# Side-chain substitutions in a minibinder directed at an FG-GAP repeat protein

The starting design was a helical minibinder of 93 residues that laid its second and third helices across the strands and adjoining loops of an FG-GAP repeat protein from *Segniliparus rugosus*. All structures were modelled, and every binding effect described here is a prediction drawn from them, not a measurement.

Target sequence: MSLLAGAAGAAPCAYAAPLPDCAGLRAPQESGACVLRAADGSGFQARWAGVPERPTTADPDGSWHVHVEVEVFGPDGALRQRVGQDGPKPPYLTPADLDGDGRDELLVAMVYGGAGGNGSAEVWHDGGSGYAEAGEVGLGARPTGWRGVFAVDSHVDAGARALDFYRFEGGEVVGAATVLRPFKDGRCEARLGDIAGLGLTASEAEERFCAEASRAT

Starting design: ETDAEVVRRAVEAAGAGNPPSLDQFRRLIFFIKNREVRRKFRPILKALRLGDAEALDRAIDDALAAAERAGNPEGKEAVLEQRGKIKDYIDNN

Folding the sequences together gives this model.
């Protein structure tokens, strides 16, 4: 007595050609592609190319920008979204769970290489119905000890840095406060922005932002 | 500090004839309290970043309309006062 198992033909896997990891790119080329896996098992794939602009009297050599298209894949590998943005330089792409909700934002940095390491990144945020542009922040955005509040530390001048605090409101990045460091006369002050969604008085918010600023080195 | 004062400072910084610090401009935008006005300043930042004078004109028009809807006439005046300087900076850089 023998058991015969029929083999079903395997469907070909229709993945794109192997792409480098976005995290491994140190000097992205003017055109390129890369892959980035998010911490929740979802994946991103980015492609970009330079788009020349026509010469004008004010710019006789012409100018150009970079267009980035990002494909978002679910944990099952299915394409969920295609989003795009423009900027002056090839992108660095970084996933980060900025608000601590277990779902990564995608930071797309296309302005960099400036003095003091300053620049900017667009924040792509999934507020529950897909990724959308939420706003632009400085480079190196990261979560804080305050869930839902993230921060960027940036150079102001030779003697000062700013710690800019952000939150999400209605799917958009809003600036919540700025704290300059070092503290003037050893006293922390927070210049408050939009704190309405935090449920704090101005005095309570300043105290909390200053606590977060004191934790950052 | 009122929204009009913040807008005035942001637009003056952008129109000073030196390259604007995008970080400084972004920080000043945080302090615009009216959400719809603040929202319309983000495309101004993008136009400055890209050096796109036509997009800047459209973004300024949208921000002026938002300031008018919000009853922020001082912010409107500040943007109008600096518009030519910002555009000239882009066209010459």
């Amino acid at each position: 007595m023998s058991l015969l198992a029929g083999a079903a033909g395997a469907a070909p896997c229709a993945y794109a050609a192997p792409l480098p990891d976005c995290a491994g790119l140190r000097a992205p080329q003017e055109s390129g592609a890369c892959v980035l896996r998010a911490a929740d098992g979802s994946g991103f794939q980015a492609r970009w190319a330079g788009v020349p602009e026509r010469p004008t009297t004010a710019d006789p050599d012409g100018s150009w920008h970079v267009h980035v298209e990002v494909e978002v894949f679910g944990p099952d590998g299915a394409l969920r979204q295609r989003v795009g943005q423009d900027g002056p330089k090839p992108p660095y792409l970084t996933p980060a769970d900025l608000d601590g909700d277990g779902r990564d934002e995608l930071l797309v940095a296309m302005v960099y290489g400036g003095a003091g390491g300053n620049g900017s990144a667009e924040v792509w945020h999934d507020g529950g119905s897909g990724y959308a542009e939420a706003g632009e922040v400085g480079l190196g955005a990261r979560p804080t000890g305050w869930r839902g509040v993230f921060a960027v530390d940036s150079h102001v001048d030779a003697g000062a840095r700013a710690l800019d605090f952000y939150r999400f409101e209605g799917g958009e990045v809003v600036g919540a406060a700025t704290v300059l460091r070092p503290f003037k006369d050893g006293r922390c002050e927070a210049r408050l922005g939009d704190i309405a969604g935090l449920g704090l008085t101005a005095s309570e918010a300043e105290e909390r932002f200053c606590a977060e600023a004191s934790r950052a080195t | 500090e009122t929204d009009a004062e913040v807008v005035r400072r942001a637009v003056e910084a952008a129109g000073a004839g030196n390259p604007p610090s995008l970080d400084q401009f972004r920080r000043l935008i945080f302090f615009i309290k009216n959400r719809e006005v603040r929202r319309k300043f983000r495309p101004i930042l993008k136009a400055l970043r890209l050096g796109d004078a036509e997009a800047l004109d459209r973004a300024i028009d949208d921000a002026l309309a938002a300031a008018e809807r919000a009853g922020n006439p001082e912010g409107k005046e500040a943007v109008l006062e600096q518009r030519g300087k910002i555009k000239d900076y882009i066209d010459n850089n």

On helix 2 of the binder, Arg27 formed a salt bridge with target Asp164, Phe30 rested on target Tyr166 and Gly175, and Phe31 lay against target Thr178, Arg191, Leu192 and Gly193. Helix 3 presented basic side chains to the target's acidic Glu133, Glu136, Glu172 and Asp194. Each candidate was made from the working design, meaning the best design up to that point.

## 1. Val6Leu

Predicted binding by the Val6Leu variant resembled that of the starting design. On helix 1, valine and leucine alike only grazed target Arg191, so the added carbon found no new partner. Binder Arg42 lost a hydrogen bond to the backbone of target Ala134, and the substitution was not kept.

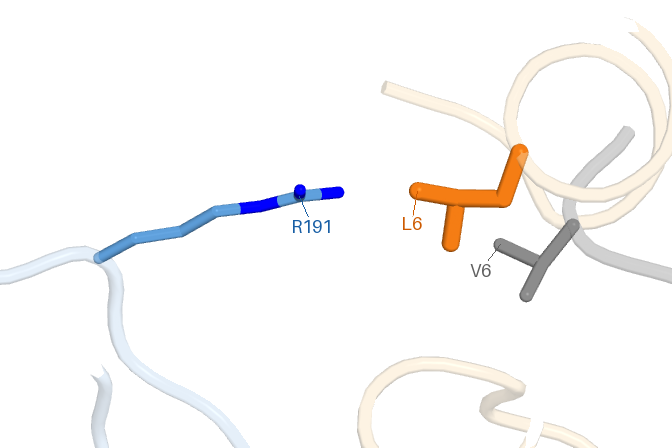
Val6Leu near target Arg191, with the old side chain in gray, the new one in orange and the target in blue. Dashes in these pictures mark polar contacts in a single prediction; the description keeps to bonds found in a majority of the models.

## 2. Leu22Ile + Leu50Trp

For binding the target, Leu22Ile + Leu50Trp was predicted to be detrimental. Position 22 on helix 2 kept its marginal contact with target Val111. On helix 3, tryptophan settled against target His65 and Asp86, where leucine had only skimmed Asp86, Gly87 and Pro88. The bulky indole may have fitted poorly, but neither substitution was tested alone, and both were discarded.

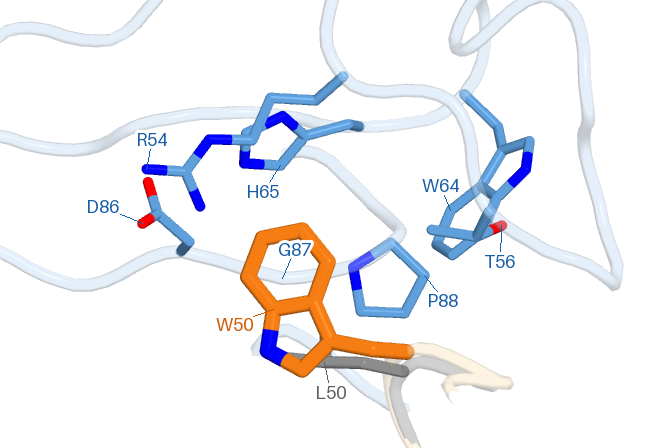
Leu50Trp among target residues including His65, Asp86, Gly87 and Pro88.

## 3. Arg49Leu

Modelled binding after Arg49Leu was on par with that of the working design. This helix 3 arginine had leaned on target Val111 and formed a salt bridge with Glu136, whereas leucine only brushed Val111. The charge pair therefore seemed dispensable in this background, although arginine stayed in place.

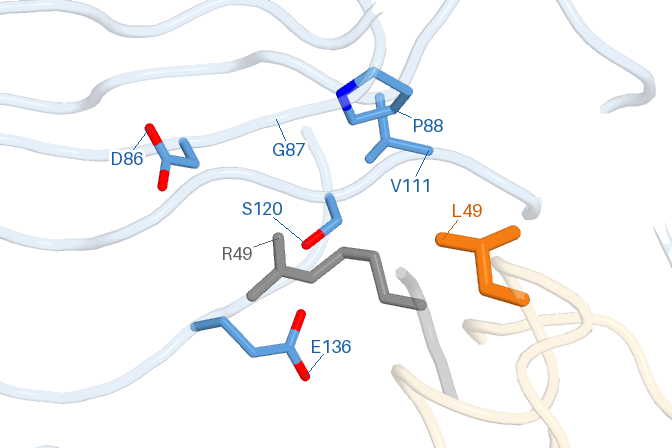
Arg49Leu with target residues including Pro88, Val111 and Glu136.

## 4. Arg26Ser

Computed binding by the Arg26Ser variant surpassed that of the working design. Arginine on helix 2 had lain against target Val137, while serine scarcely reached Glu136, and the binder shifted. Binder Gln24 gained a hydrogen bond to the backbone of target His155 and contact with Val156, although binder Arg27 lost its hydrogen bond to target Ser154. The smaller residue plausibly allowed the helix to reseat, and Ser26 was carried forward.

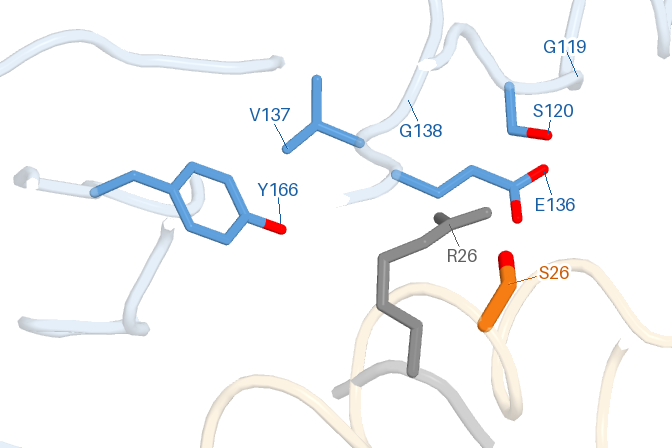
Arg26Ser with target residues including Ser120, Glu136 and Val137.

## 5. Phe31Ser + Arg42Ile

As far as predicted binding went, Phe31Ser + Arg42Ile was severely detrimental. Phe31 on helix 2 had covered target Asp164, Tyr166, Gly175 and Ala177, and Arg42 on helix 3 had paired with target Glu122 while resting on Gly135. The candidate could not be placed reliably and was rejected. Loss of the ring, the salt bridge or both may have been responsible.

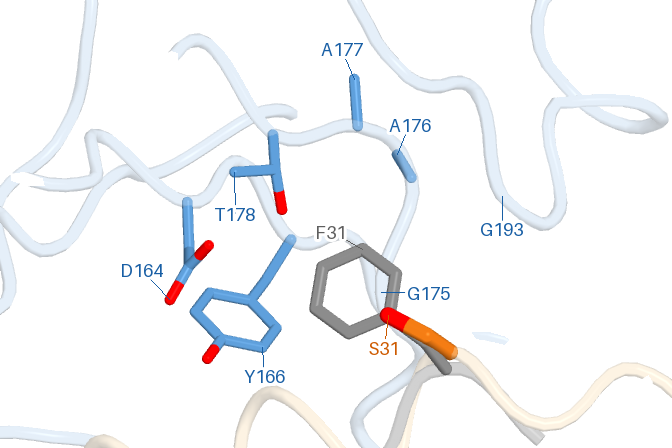
Phe31Ser, with the variant laid onto the earlier design's pose, near target Asp164, Tyr166, Gly175 and Ala177.

## 6. Phe30Ile + Arg39Tyr

Binding after Phe30Ile + Arg39Tyr was expected to match that of the working design. On helix 2, isoleucine exchanged contacts with target Gly135 and Glu136 for Tyr166, keeping Val173 and a backbone-to-backbone hydrogen bond with Gly175. On helix 3, tyrosine replaced the salt bridge to target Glu172 with a hydrogen bond. Both sites apparently accepted alternative chemistry, but the pair was not adopted.

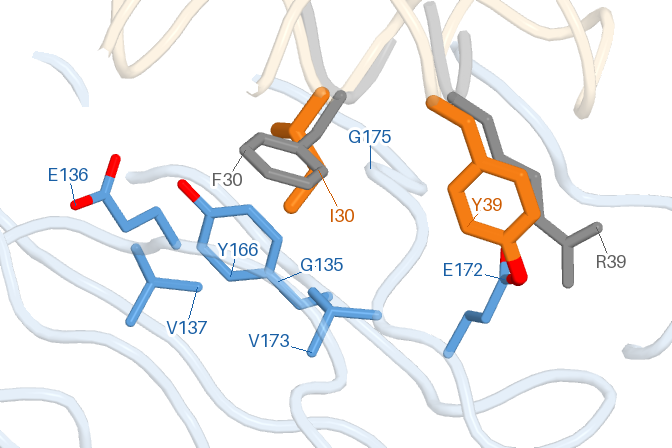
Phe30Ile + Arg39Tyr with target residues including Tyr166, Glu172, Val173 and Gly175.

## 7. Arg9Leu

Predicted binding by the Arg9Leu variant trailed far behind that of the working design. Arg9 on helix 1 had lain against target Arg191 despite their like charges, whereas leucine made no lasting contact. Binder Asp23, Gln24 and Lys33 also lost their packing against target Asn118, Val156 and Gly193, respectively. Guanidinium groups can stack, which may have steadied the binder, though the contacts hardly explain so large a penalty. Arg9 was retained.

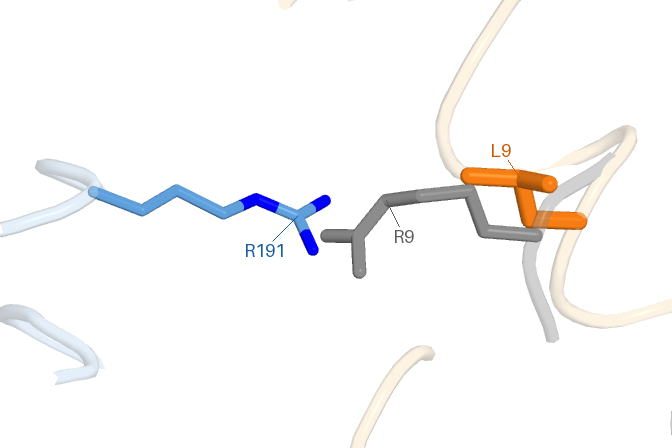
Arg9Leu beside target Arg191.

## 8. Arg27Leu

For binding the target, Arg27Leu was computed to be strongly detrimental. The substitution removed the helix 2 charge that had paired with target Asp164, and no dependable pose emerged. Leucine cannot offer a carboxylate either charge or side-chain hydrogen bonds, which suggests that the arginine helped anchor the helix. It was kept.

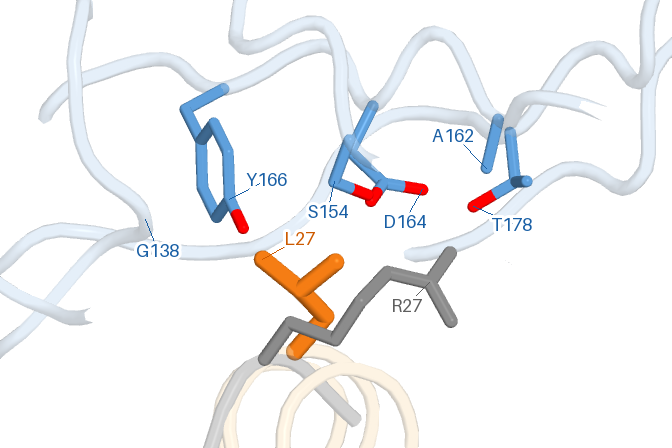
Arg27Leu with target residues including Ser154, Asp164 and Tyr166.

## 9. Leu50Met

Modelled binding after Leu50Met was level with that of the working design. Leucine had only grazed target His65, while the flexible methionine spread over His65, Asp86, Gly87 and Pro88. Binder Glu54 gained a salt bridge with target Arg54, but binder Phe31 lost contact with target Asp164. Gains and losses may have cancelled, and Leu50 remained.

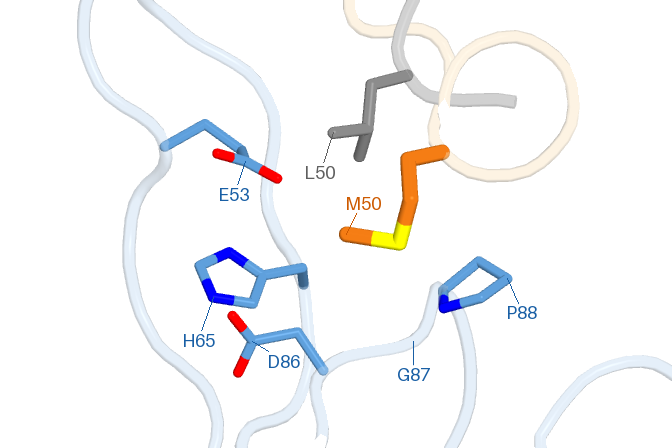
Leu50Met with target residues including His65, Asp86, Gly87 and Pro88.

## 10. Phe31Ile

Computed binding by the Phe31Ile variant fell far short of that of the working design. The ring had spanned target Asp164, Tyr166, Gly175 and Ala177, and with isoleucine the binder had no trustworthy placement. Hydrophobicity alone seemed insufficient, perhaps because a branched side chain cannot lie as flat over small strand residues. Phe31 was retained.

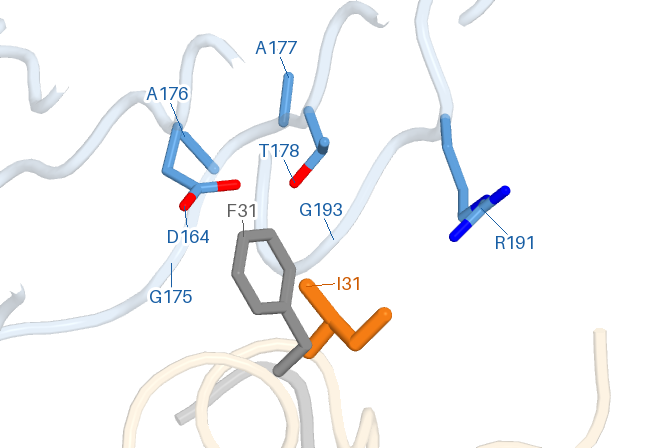
Phe31Ile with target residues including Asp164, Gly175 and Ala177.

## 11. Pro20Phe

In terms of predicted binding, Pro20Phe was beneficial. Proline, early in helix 2, had made no persistent contact, whereas phenylalanine reached target Ala115, His155, Val156 and Asp157. Elsewhere, binder Lys33 met target Asp194 and binder Arg49 left target Val111. The ring probably helped by extending the interface over a partly nonpolar patch, and this candidate became the working design.

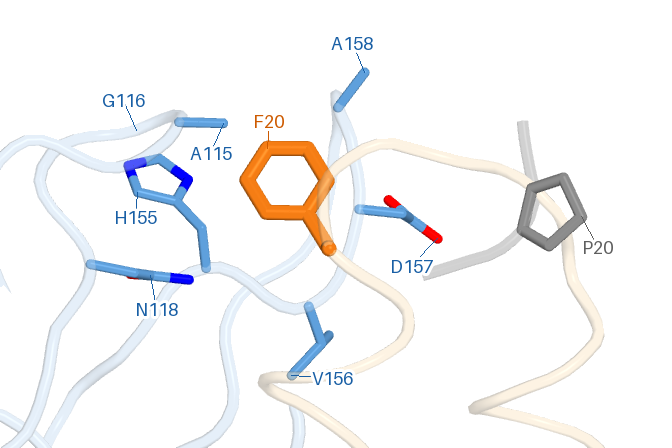
Pro20Phe, with the old binder laid onto the new pose, near target Ala115, His155, Val156 and Asp157.

## 12. Phe30Pro

Binding after Phe30Pro was predicted to be comparable to that of the working design. Proline gave up target Gly135, Glu136 and Val137, kept Tyr166 and Val173, and added Val174. The backbone hydrogen bond to target Gly175 survived, as it had with isoleucine, suggesting that main-chain placement mattered more here than the ring. The substitution was not carried forward.

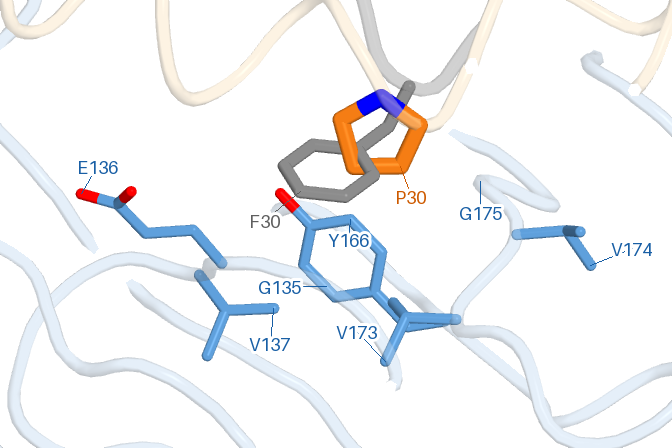
Phe30Pro with target residues including Tyr166, Val173, Val174 and Gly175.

## 13. Phe20Ile + Phe31Ile

Modelled binding by the Phe20Ile + Phe31Ile variant lagged far behind that of the working design. Binder Ile20 kept only a faint contact with target Val156 from the patch its ring had covered. Binder Ile31 withdrew from target Gly175, Ala176 and Ala177 and merely skimmed Arg191 and Gly193. The pose shifted, as might follow from weakening two supports of one helix, and the candidate was rejected.

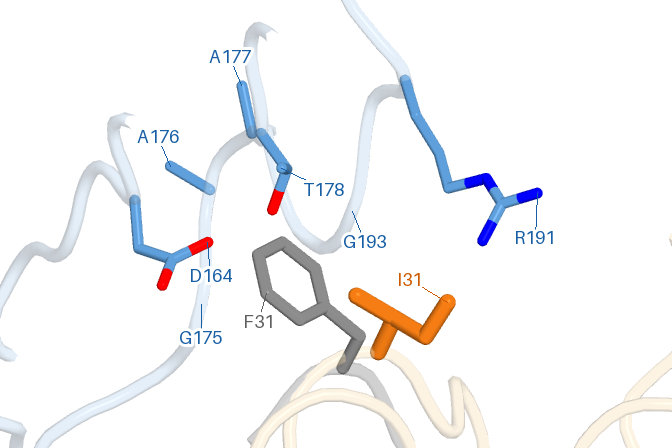
Phe31Ile in the double variant, near target Gly175, Ala177, Arg191 and Gly193.

## 14. Phe31Ile

With Phe20 present, Phe31Ile was again detrimental to predicted binding. Isoleucine held on to target Gly175 and Gly193 but lost Ala176 and Ala177, and binder Arg9 parted from target Arg191. The penalty was milder than in the preceding candidate, which differed only at position 20, so Phe20 appeared to cushion the loss. Both rings were kept.

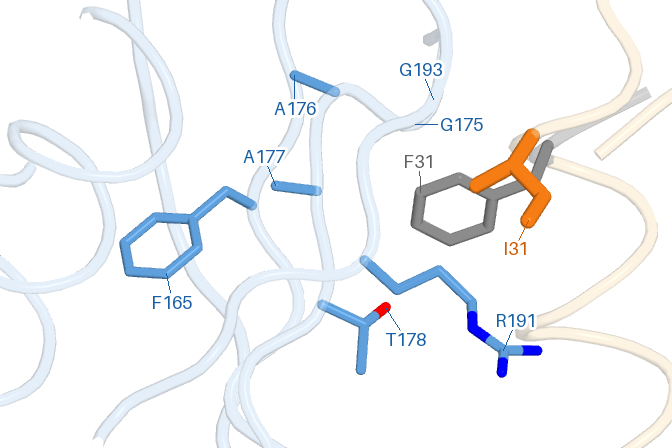
Phe31Ile with target residues including Gly175, Ala176, Ala177 and Gly193.

## 15. Ser26Arg + Leu50Phe

Computed binding after Ser26Arg + Leu50Phe was better than that of the working design. Where serine had hardly reached target Glu136, the restored arginine lay along Ser120, Glu136 and Val137 and formed a hydrogen bond to the Glu136 backbone. Binder Leu50 had lacked a steady partner, but phenylalanine rested on target Gly87 and Pro88, a loop surface plausibly suited to a flat ring. Binder Arg49 also gained contact with target Pro88 and Val111. Both substitutions were carried forward, although their contributions could not be separated.

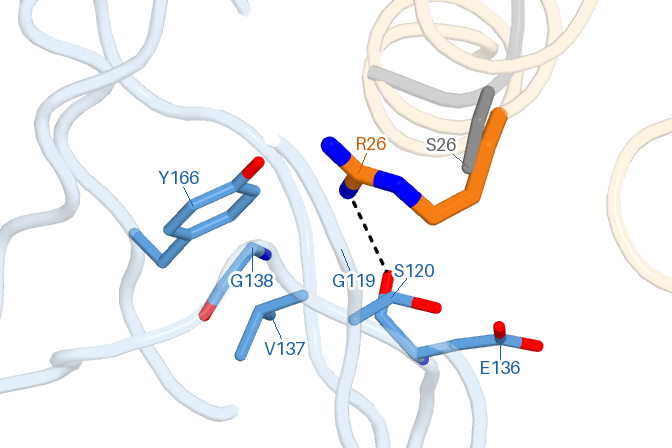
Ser26Arg with target residues including Ser120, Glu136 and Val137.

## 16. Arg49Ala

Predicted binding by the Arg49Ala variant trailed that of the working design by a wide margin. Alanine lost the contacts with target Pro88 and Val111 and the salt bridge with Glu136, only brushing Tyr112 as the binder shifted. Since leucine had been tolerated earlier, lost bulk may have mattered more than lost charge, though the backgrounds differed. Arg49 was retained.

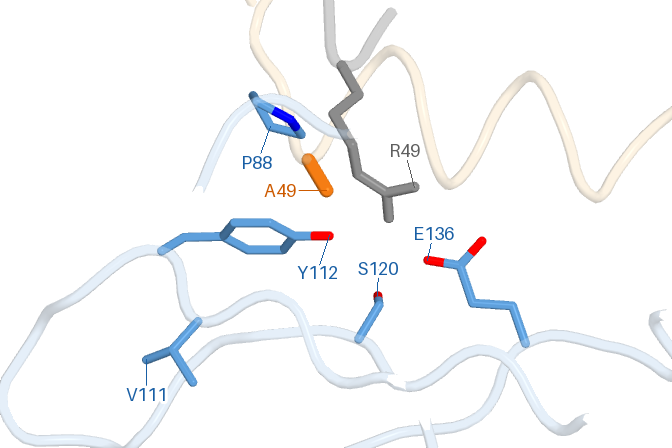
Arg49Ala with target residues including Pro88, Val111, Tyr112 and Glu136.

## 17. Arg26Ser + Phe50Ile

For binding the target, Arg26Ser + Phe50Ile was expected to be detrimental. Serine reduced the arginine's contacts to a slight touch on target Glu136, isoleucine left target Gly87 and Pro88, and binder Arg49 also lost target Pro88. Because serine had once been favorable, the penalty may reflect the missing ring or a changed preference at position 26. Neither substitution was kept.

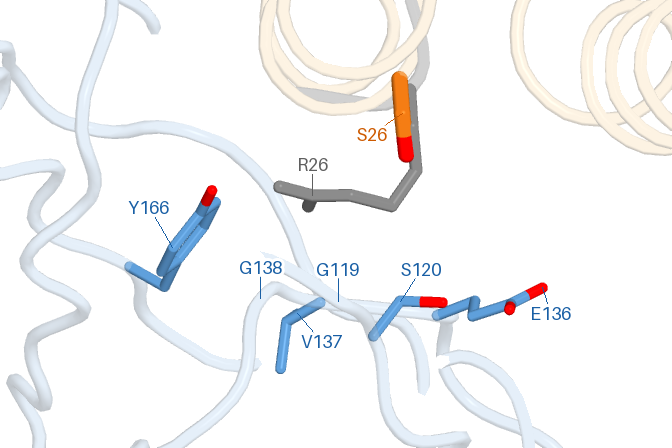
Arg26Ser in the double variant, near target Ser120, Glu136 and Val137.

## The final design and the target's preferences

Candidate 15 was the best design overall, with a confidently modelled interface and predicted binding far better than at the start. With position 26 back to arginine, it differed from the starting design only by Pro20Phe + Leu50Phe.

Final design: ETDAEVVRRAVEAAGAGNPFSLDQFRRLIFFIKNREVRRKFRPILKALRFGDAEALDRAIDDALAAAERAGNPEGKEAVLEQRGKIKDYIDNN

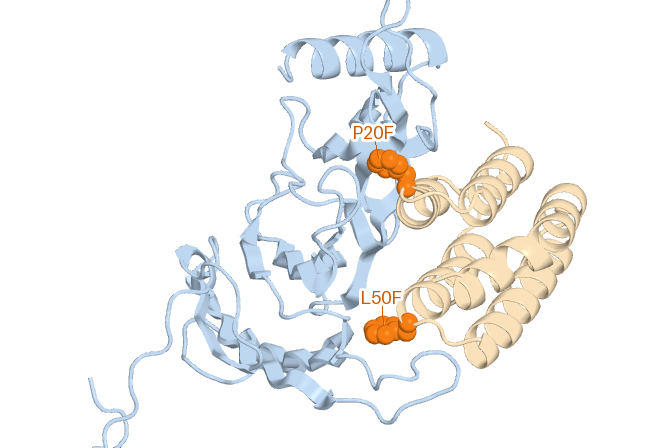
The whole final complex, with the target in pale blue, the binder in pale orange and the side chains that differ from the start as orange spheres.

The predictions favored aromatic rings at two sites on helix 2: Phe31 over target Gly175 and Ala177, and Phe20 against the target patch around His155 and Val156. They also favored binder Arg27 opposite target Asp164, binder Arg9 beside target Arg191, and a side chain larger than alanine at position 49, near target Val111 and Glu136. Binder Phe50 on target Gly87 and Pro88 was favored together with Arg26, although the preferred residue at position 26 may depend on its surroundings.

Binder positions 6, 30 and 39 tolerated the replacements tried. The changes to avoid, according to the models, were exchanging the rings at 20 and 31 for smaller or branched side chains, replacing Arg9 or Arg27 with leucine, and truncating position 49. Additional contacts alone did not ensure better predicted binding, as methionine at position 50 showed.